# Editing a minibinder against a HARE-type helix-turn-helix protein

The surface covered by this 70-residue, three-helix minibinder was a helical face with a largely nonpolar center, bordered by loops and several arginines. It belongs to an HTH HARE-type domain-containing protein from Actinomycetota. All structures here were modeled, and every binding outcome was predicted from those models rather than measured.

Target sequence: MSDAVELANPDEVVLAQEYLNLKGRVSEGRERADRLRRLAEHLDEQASKDEHALNELEGALGMAAQLQIEQLDKELGGKRLQEIAVEVLSREVKPGQAVHYRDWYALLRAAGYRARGKDPLASFLAQINRADRIEPVGARSGRYRLRVA

Starting binder: NRRRRRRKFEIFQRALSAFAAALELAGDDEELFDLAMTSFGADLAAGGITEDEKDLFNELGDNPSDDDFD

In the starting model, the binder's first helix lay against target Asp119, Ala122, Ser123 and Leu125. Its second ran from the target's Arg140 loop toward Ala126, and its third met Gln127 and Arg130. Each variant was made from, and compared with, the best design so far, called the incumbent.

## 1. Met37→Trp

Met37→Trp was predicted to destabilize the complex severely, and the starting design remained the incumbent. In the binder's second helix, Met37 had rested on target Leu125, whereas the variant could not be placed reliably on the target. A rigid indole may have been harder to accommodate than flexible methionine in these surroundings.

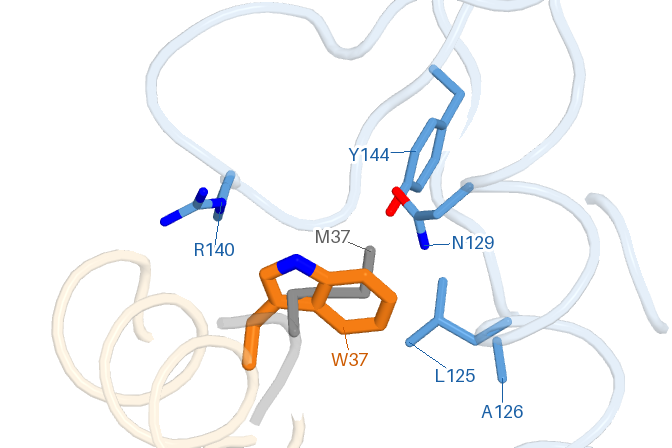
Met37→Trp near target Leu125, Ala126, Asn129 and Arg140, with the old side chain in gray, the new one in orange and target residues in blue. In every panel, a dashed line is a polar contact in that particular model; the text follows the consensus of the predictions, so the two can differ.

## 2. Leu25→Glu, Asp34→Pro, Met37→Trp and Asn58→Leu

The calculation favored the combination of Leu25→Glu, Asp34→Pro, Met37→Trp and Asn58→Leu, which became the incumbent. Binder Trp37 now lay across target Leu125, Ala126 and Asn129. Pro34 still touched target Arg140, without the aspartate's salt bridge. In the third helix, Leu58 gave up asparagine's hydrogen bonds to the backbone of target Gly78 and Ser123 and settled against Ser123, Ala126 and Gln127. Position 25 made no lasting contact as either residue, and binder Phe40, Glu51 and Asp55 lost some packing.

Added nonpolar contact around target Ala126 may have helped, but no single edit could be credited. The same tryptophan had fared badly alone, so its effect apparently depended on the accompanying edits.

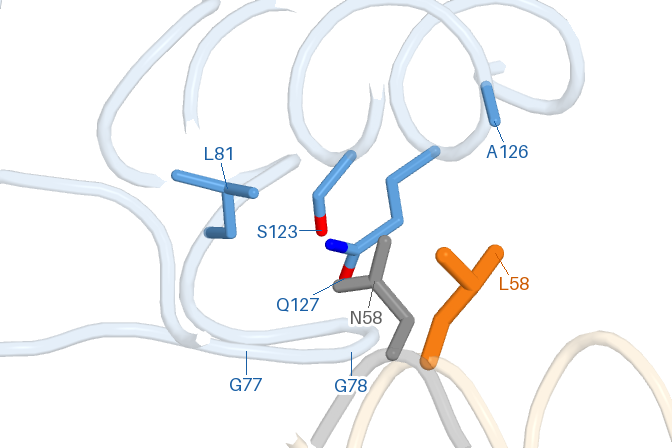
Asn58→Leu with target Gly78, Ser123, Ala126 and Gln127.

## 3. Asp29→Trp

Asp29→Trp was expected to give a much weaker binder and was dropped. Asp29, in the loop between the binder's first two helices, had no persistent target contact, yet the variant had no dependable binding pose. The contacts did not explain this, though a bulky ring might have disturbed the turn.

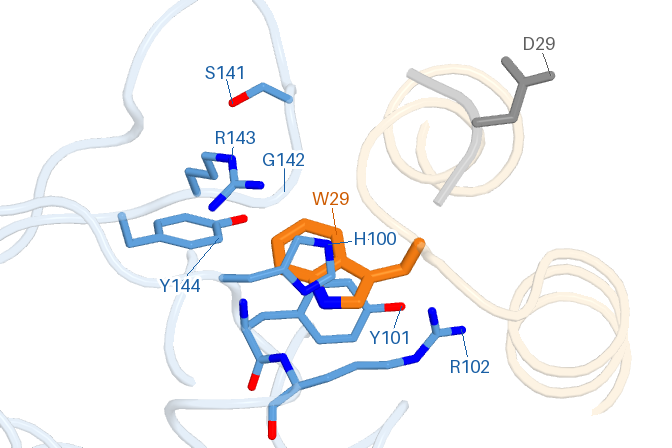
Asp29→Trp, with the variant overlaid on the earlier pose, near target His100, Tyr101, Ser141 and Arg143.

## 4. Lys54→Gln

Lys54→Gln was predicted to be beneficial and was carried forward. In the binder's third helix, lysine had only grazed target Ala126 and Arg130, while glutamine lay against Arg130 and hydrogen-bonded to it. Binder Glu51 gained a backbone hydrogen bond with the same arginine, although Asp55 stopped packing against it and Phe19 slipped off target Ala122. Replacing a positive charge beside an arginine with a neutral hydrogen-bond acceptor plausibly relieved repulsion.

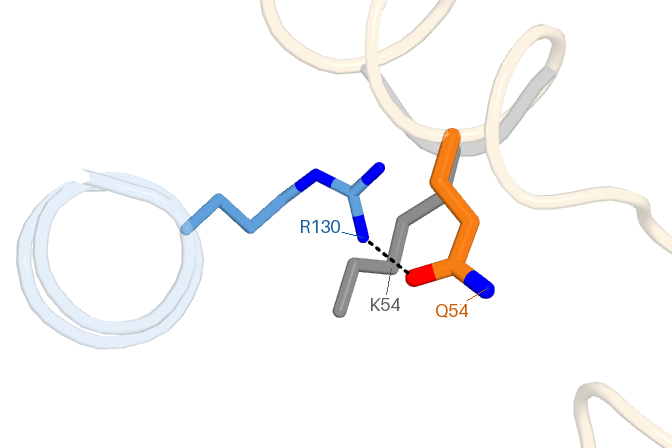
Lys54→Gln beside target Arg130, with the old binder overlaid on the new pose.

## 5. Gly41→Gln

With Gly41→Gln, the complex was predicted to be more stable, and this variant took over as the incumbent. Neither residue at this second-helix position held a contact with the target. Elsewhere, binder Phe19 returned to target Ala122, Phe40 to Ala126 and Glu30 to Ser141, while Trp37 left Leu125. Glutamine suits a helix better than glycine does, so the benefit may have come from steadying the binder itself.

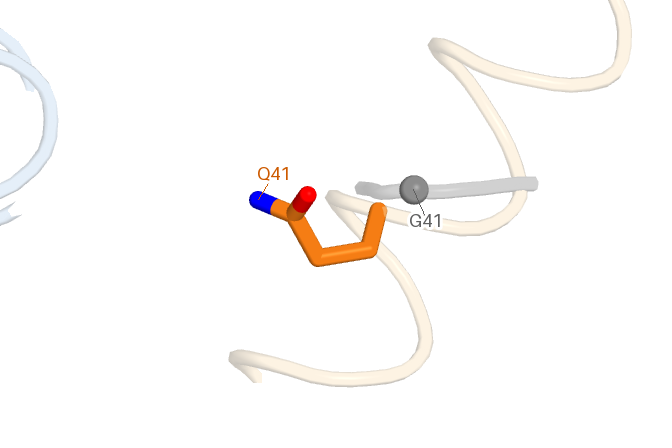
Gly41→Gln, with no target residue close enough to be drawn.

## 6. Leu23→Met, Asp28→Phe, Phe33→Tyr and Asp55→Phe

Together, Leu23→Met, Asp28→Phe, Phe33→Tyr and Asp55→Phe were strongly disfavored by the calculation, so the incumbent stood. No trustworthy pose emerged. Binder Leu23 had nestled against target Tyr101, Ala122 and Leu125, with Phe33 sharing Tyr101 and Leu125. Asp55 had formed a salt bridge with target Arg130, while Asp28 was peripheral. Altering the nonpolar cluster or removing the charge pair could each have been costly, but their effects could not be separated.

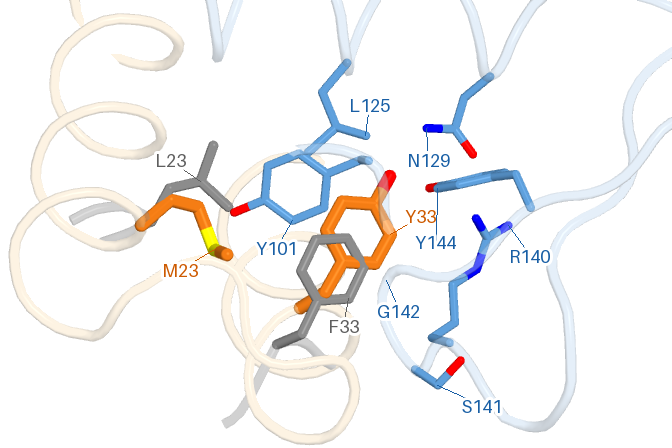
Phe33→Tyr and Leu23→Met, with the variant overlaid on the earlier pose, near target Tyr101, Leu125, Arg140 and Gly142.

## 7. Phe33→Ala

The single edit Phe33→Ala was predicted to be highly deleterious and was not kept. From the binder's second helix, the phenyl ring had spanned target Tyr101, Leu125, Arg140, Ser141 and Gly142. Alanine scarcely reached Tyr101. Binder Trp37 also shifted from target Arg140 to Ala126, and Asp62 lost touch with Lys118. The ring probably served as an anchor, filling a space that a methyl group left empty.

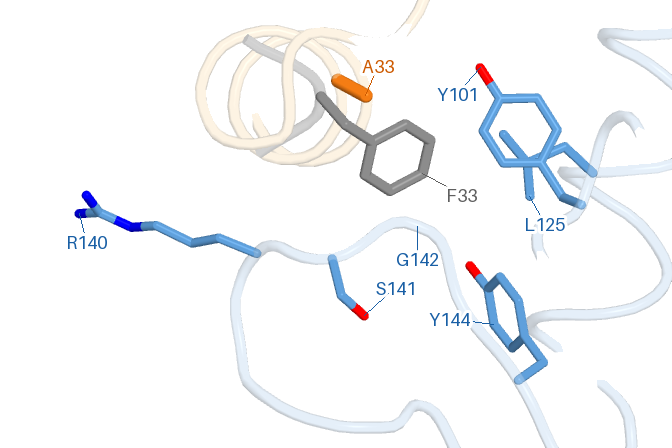
Phe33→Ala among target Tyr101, Leu125, Arg140, Ser141 and Gly142.

## 8. Asp28→Asn

Asp28→Asn came out neutral in the prediction, leaving the incumbent in place. Both versions of this binder loop residue only brushed target His100 and Arg102. The negative charge seemed to contribute little at that distance, despite the neighboring arginine.

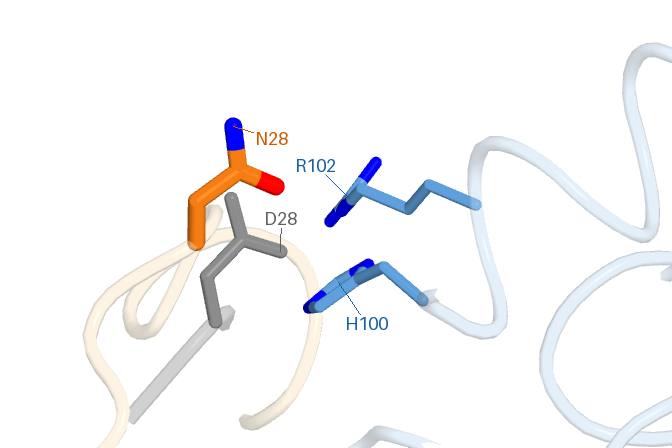
Asp28→Asn near target His100 and Arg102.

## 9. Ser17→Asn, Phe33→Asp and Pro34→Asp

A far weaker binder was expected from Ser17→Asn, Phe33→Asp and Pro34→Asp, and the set was discarded. Binder Asp33 touched and hydrogen-bonded to target Tyr101 but lost the ring's other partners. Asp34 lay against target Arg140 as proline had, without recovering the original salt bridge, and position 17 remained marginal to Asp119. Binder Glu51 lost its salt bridge with target Arg130, while Trp37 gained contact with Ala126. Given the alanine result, losing Phe33 was the likeliest cause, though not an isolated one.

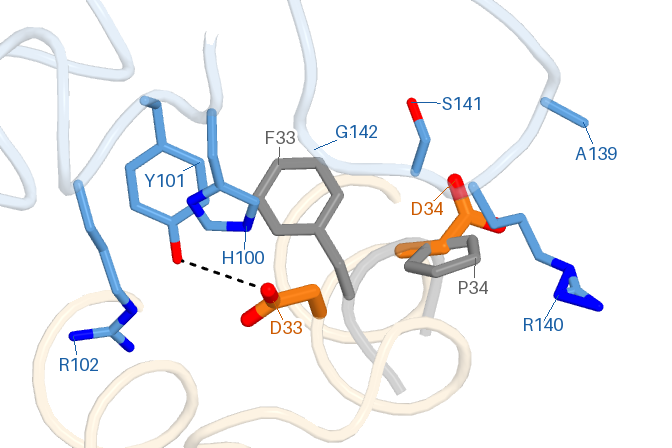
Phe33→Asp and Pro34→Asp near target Tyr101, Arg140, Ser141 and Gly142.

## 10. Leu60→Val

Leu60→Val left the predicted stability essentially unchanged, and the incumbent was retained. This position in the binder's third helix made only glancing contact with target Arg116 before and after, so shortening the side chain presumably removed little that mattered.

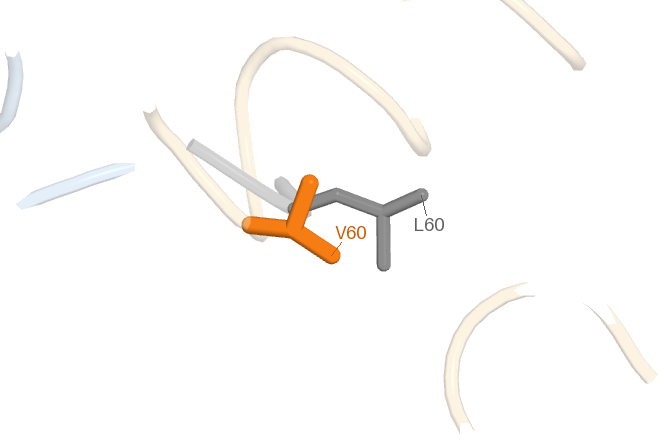
Leu60→Val, with no target residue near enough to appear.

## 11. Ala20→Ile

The calculation heavily disfavored Ala20→Ile, which was set aside. Ala20, in the binder's first helix, had sat against target Asp119, and with isoleucine the binder found no well-defined placement. The helix probably approached the target too closely here to admit a larger side chain.

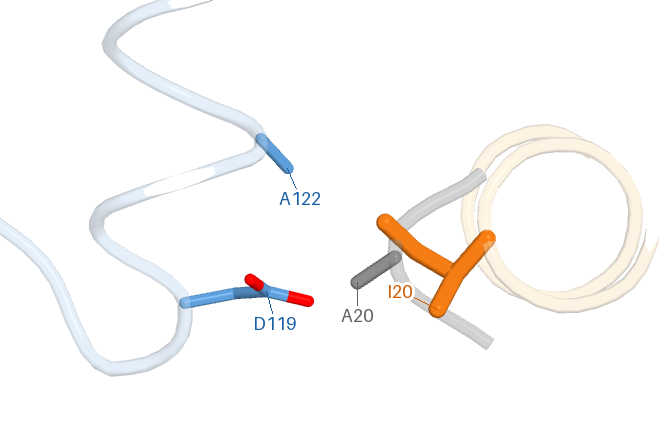
Ala20→Ile beside target Asp119 and Ala122.

## 12. Ser17→Asp, Ala20→Asp and Phe33→Ile

Combining Ser17→Asp, Ala20→Asp and Phe33→Ile was predicted to destabilize the complex greatly, and none of them was adopted. The modeled pose was too uncertain to supply new contacts. Binder positions 17 and 20 had both been near target Asp119, so aspartates there may have been repelled. Isoleucine at 33, though hydrophobic, lacked the flat ring that had reached from target Leu125 to Gly142. Either problem might have sufficed.

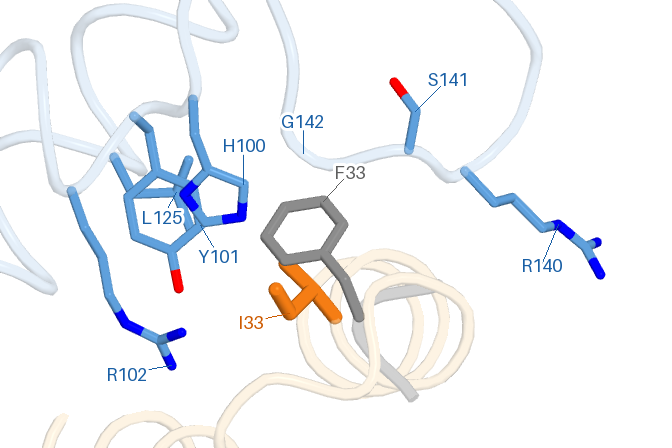
Phe33→Ile with target Tyr101, Leu125, Arg140 and Gly142.

## 13. Glu24→Arg, Asp28→Ile and Asp55→Asn

The variant carrying Glu24→Arg, Asp28→Ile and Asp55→Asn was expected to bind much more weakly and did not replace the incumbent. It had no convincing pose. Binder Glu24 and Asp28 had been on the fringe of target Arg102, and Asp55 had paired with Arg130. Removing three acids and adding an arginine probably suited this positively charged rim poorly, although the share of each edit was unknown.

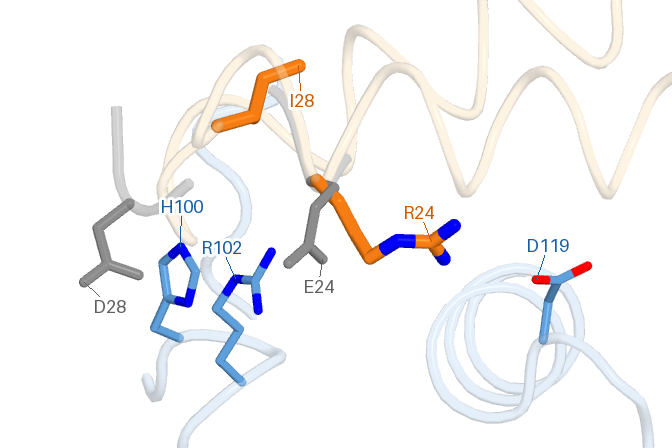
Asp28→Ile and Glu24→Arg, with the variant overlaid on the earlier pose, near target His100, Arg102 and Asp119.

## 14. Ala20→Lys

Ala20→Lys was predicted to be very deleterious, and alanine stayed. Lysine could in principle have paired with target Asp119, which binder Ala20 had touched, but the model gave no reliable complex. Isoleucine, aspartate and lysine had all appeared here in strongly disfavored variants, pointing to limited room more than to charge.

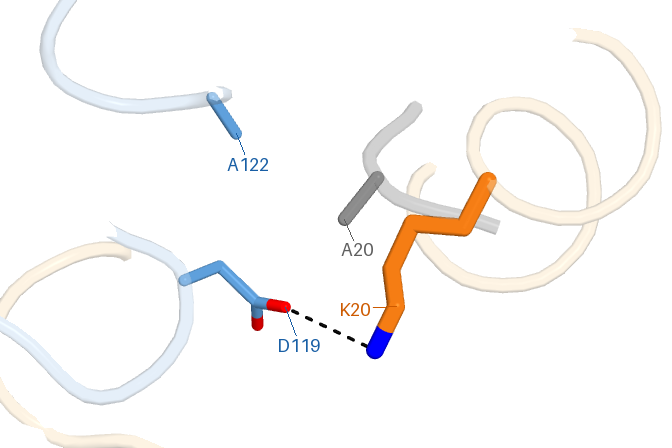
Ala20→Lys next to target Asp119 and Ala122.

## 15. Asp29→Ser, Phe40→Tyr and Glu51→Asn

Asp29→Ser, Phe40→Tyr and Glu51→Asn were jointly predicted to stabilize the complex, producing a new incumbent. Binder Asn51 replaced glutamate's salt bridge to target Arg130 with a neutral hydrogen bond and still lay against it. Tyr40 kept phenylalanine's contact with target Ala126, Ser29 stayed clear of the target, and Asp62 lost its packing against Lys118.

These contacts did not clearly explain the gain or assign it to one edit. They suggested that position 51 needed no charge, perhaps because binder Asp55 still paired with Arg130, and that position 29 accepted a small polar residue more readily than tryptophan.

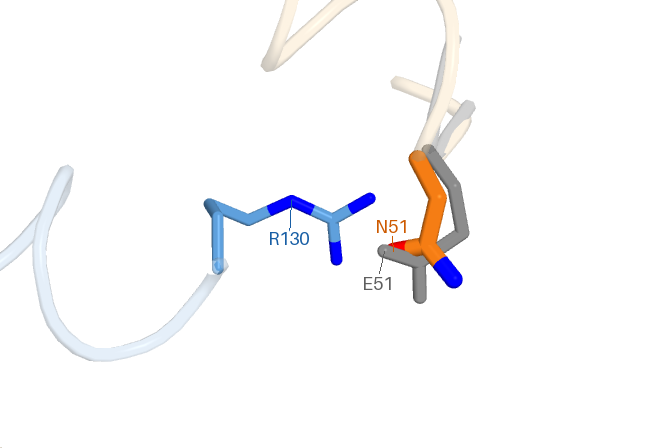
Glu51→Asn beside target Arg130.

## 16. Phe33→Lys

For Phe33→Lys the calculation predicted a far weaker binder, and the incumbent was unchanged. The ring's broad contact with target Tyr101, Leu125 and the Arg140 loop gave way to an unresolved pose. Lysine likely filled that space poorly while bringing a positive charge close to Arg140.

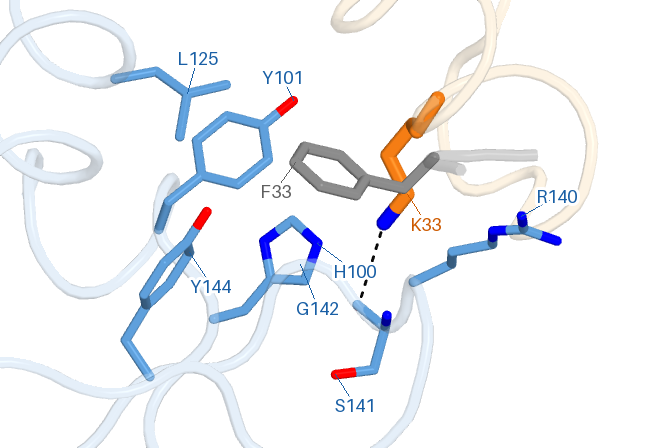
Phe33→Lys among target Tyr101, Leu125, Arg140 and Gly142.

## What this target wants from a binder

The best design overall was variant 15, which had a confidently modeled interface and was expected to be a much stronger binder than the start. It carried Leu25→Glu, Asp29→Ser, Asp34→Pro, Met37→Trp, Phe40→Tyr, Gly41→Gln, Glu51→Asn, Lys54→Gln and Asn58→Leu.

Final binder: NRRRRRRKFEIFQRALSAFAAALEEAGDSEELFPLAWTSYQADLAAGGITNDEQDLFLELGDNPSDDDFD

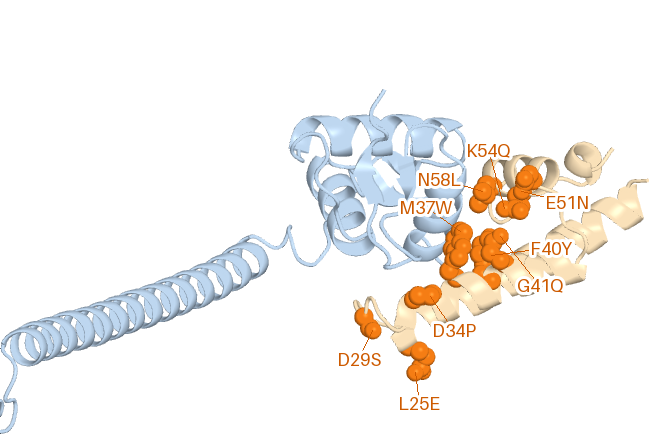
The whole final complex, with the target in pale blue, the binder in pale orange and side chains that differ from the start as orange spheres.

The predictions favored a nonpolar center built around binder Phe33, wedged between target Tyr101, Leu125 and the Arg140 loop. Binder Leu16, Phe19 and Leu23 covered the patch around target Ala122 and Leu125. Tyr40 and Leu58 covered target Ala126, while Pro34 and Trp37 met Arg140, although these four residues arrived only in combinations.

At target Arg130, the calculations favored hydrogen-bond acceptors: glutamine rather than lysine at binder position 54, with Asn51 and acidic Asp55 alongside. They also favored a small residue at 20, facing target Asp119, and glutamine over glycine at 41 within the second helix. Conservative edits at 28 and 60 made little predicted difference.

The changes to avoid, by these predictions, were replacing Phe33, enlarging Ala20, putting tryptophan at 29 and introducing Trp37 without its companion edits. Stripping acids from beside the target's arginines also looked risky, especially at Asp55, though that residue was never changed alone.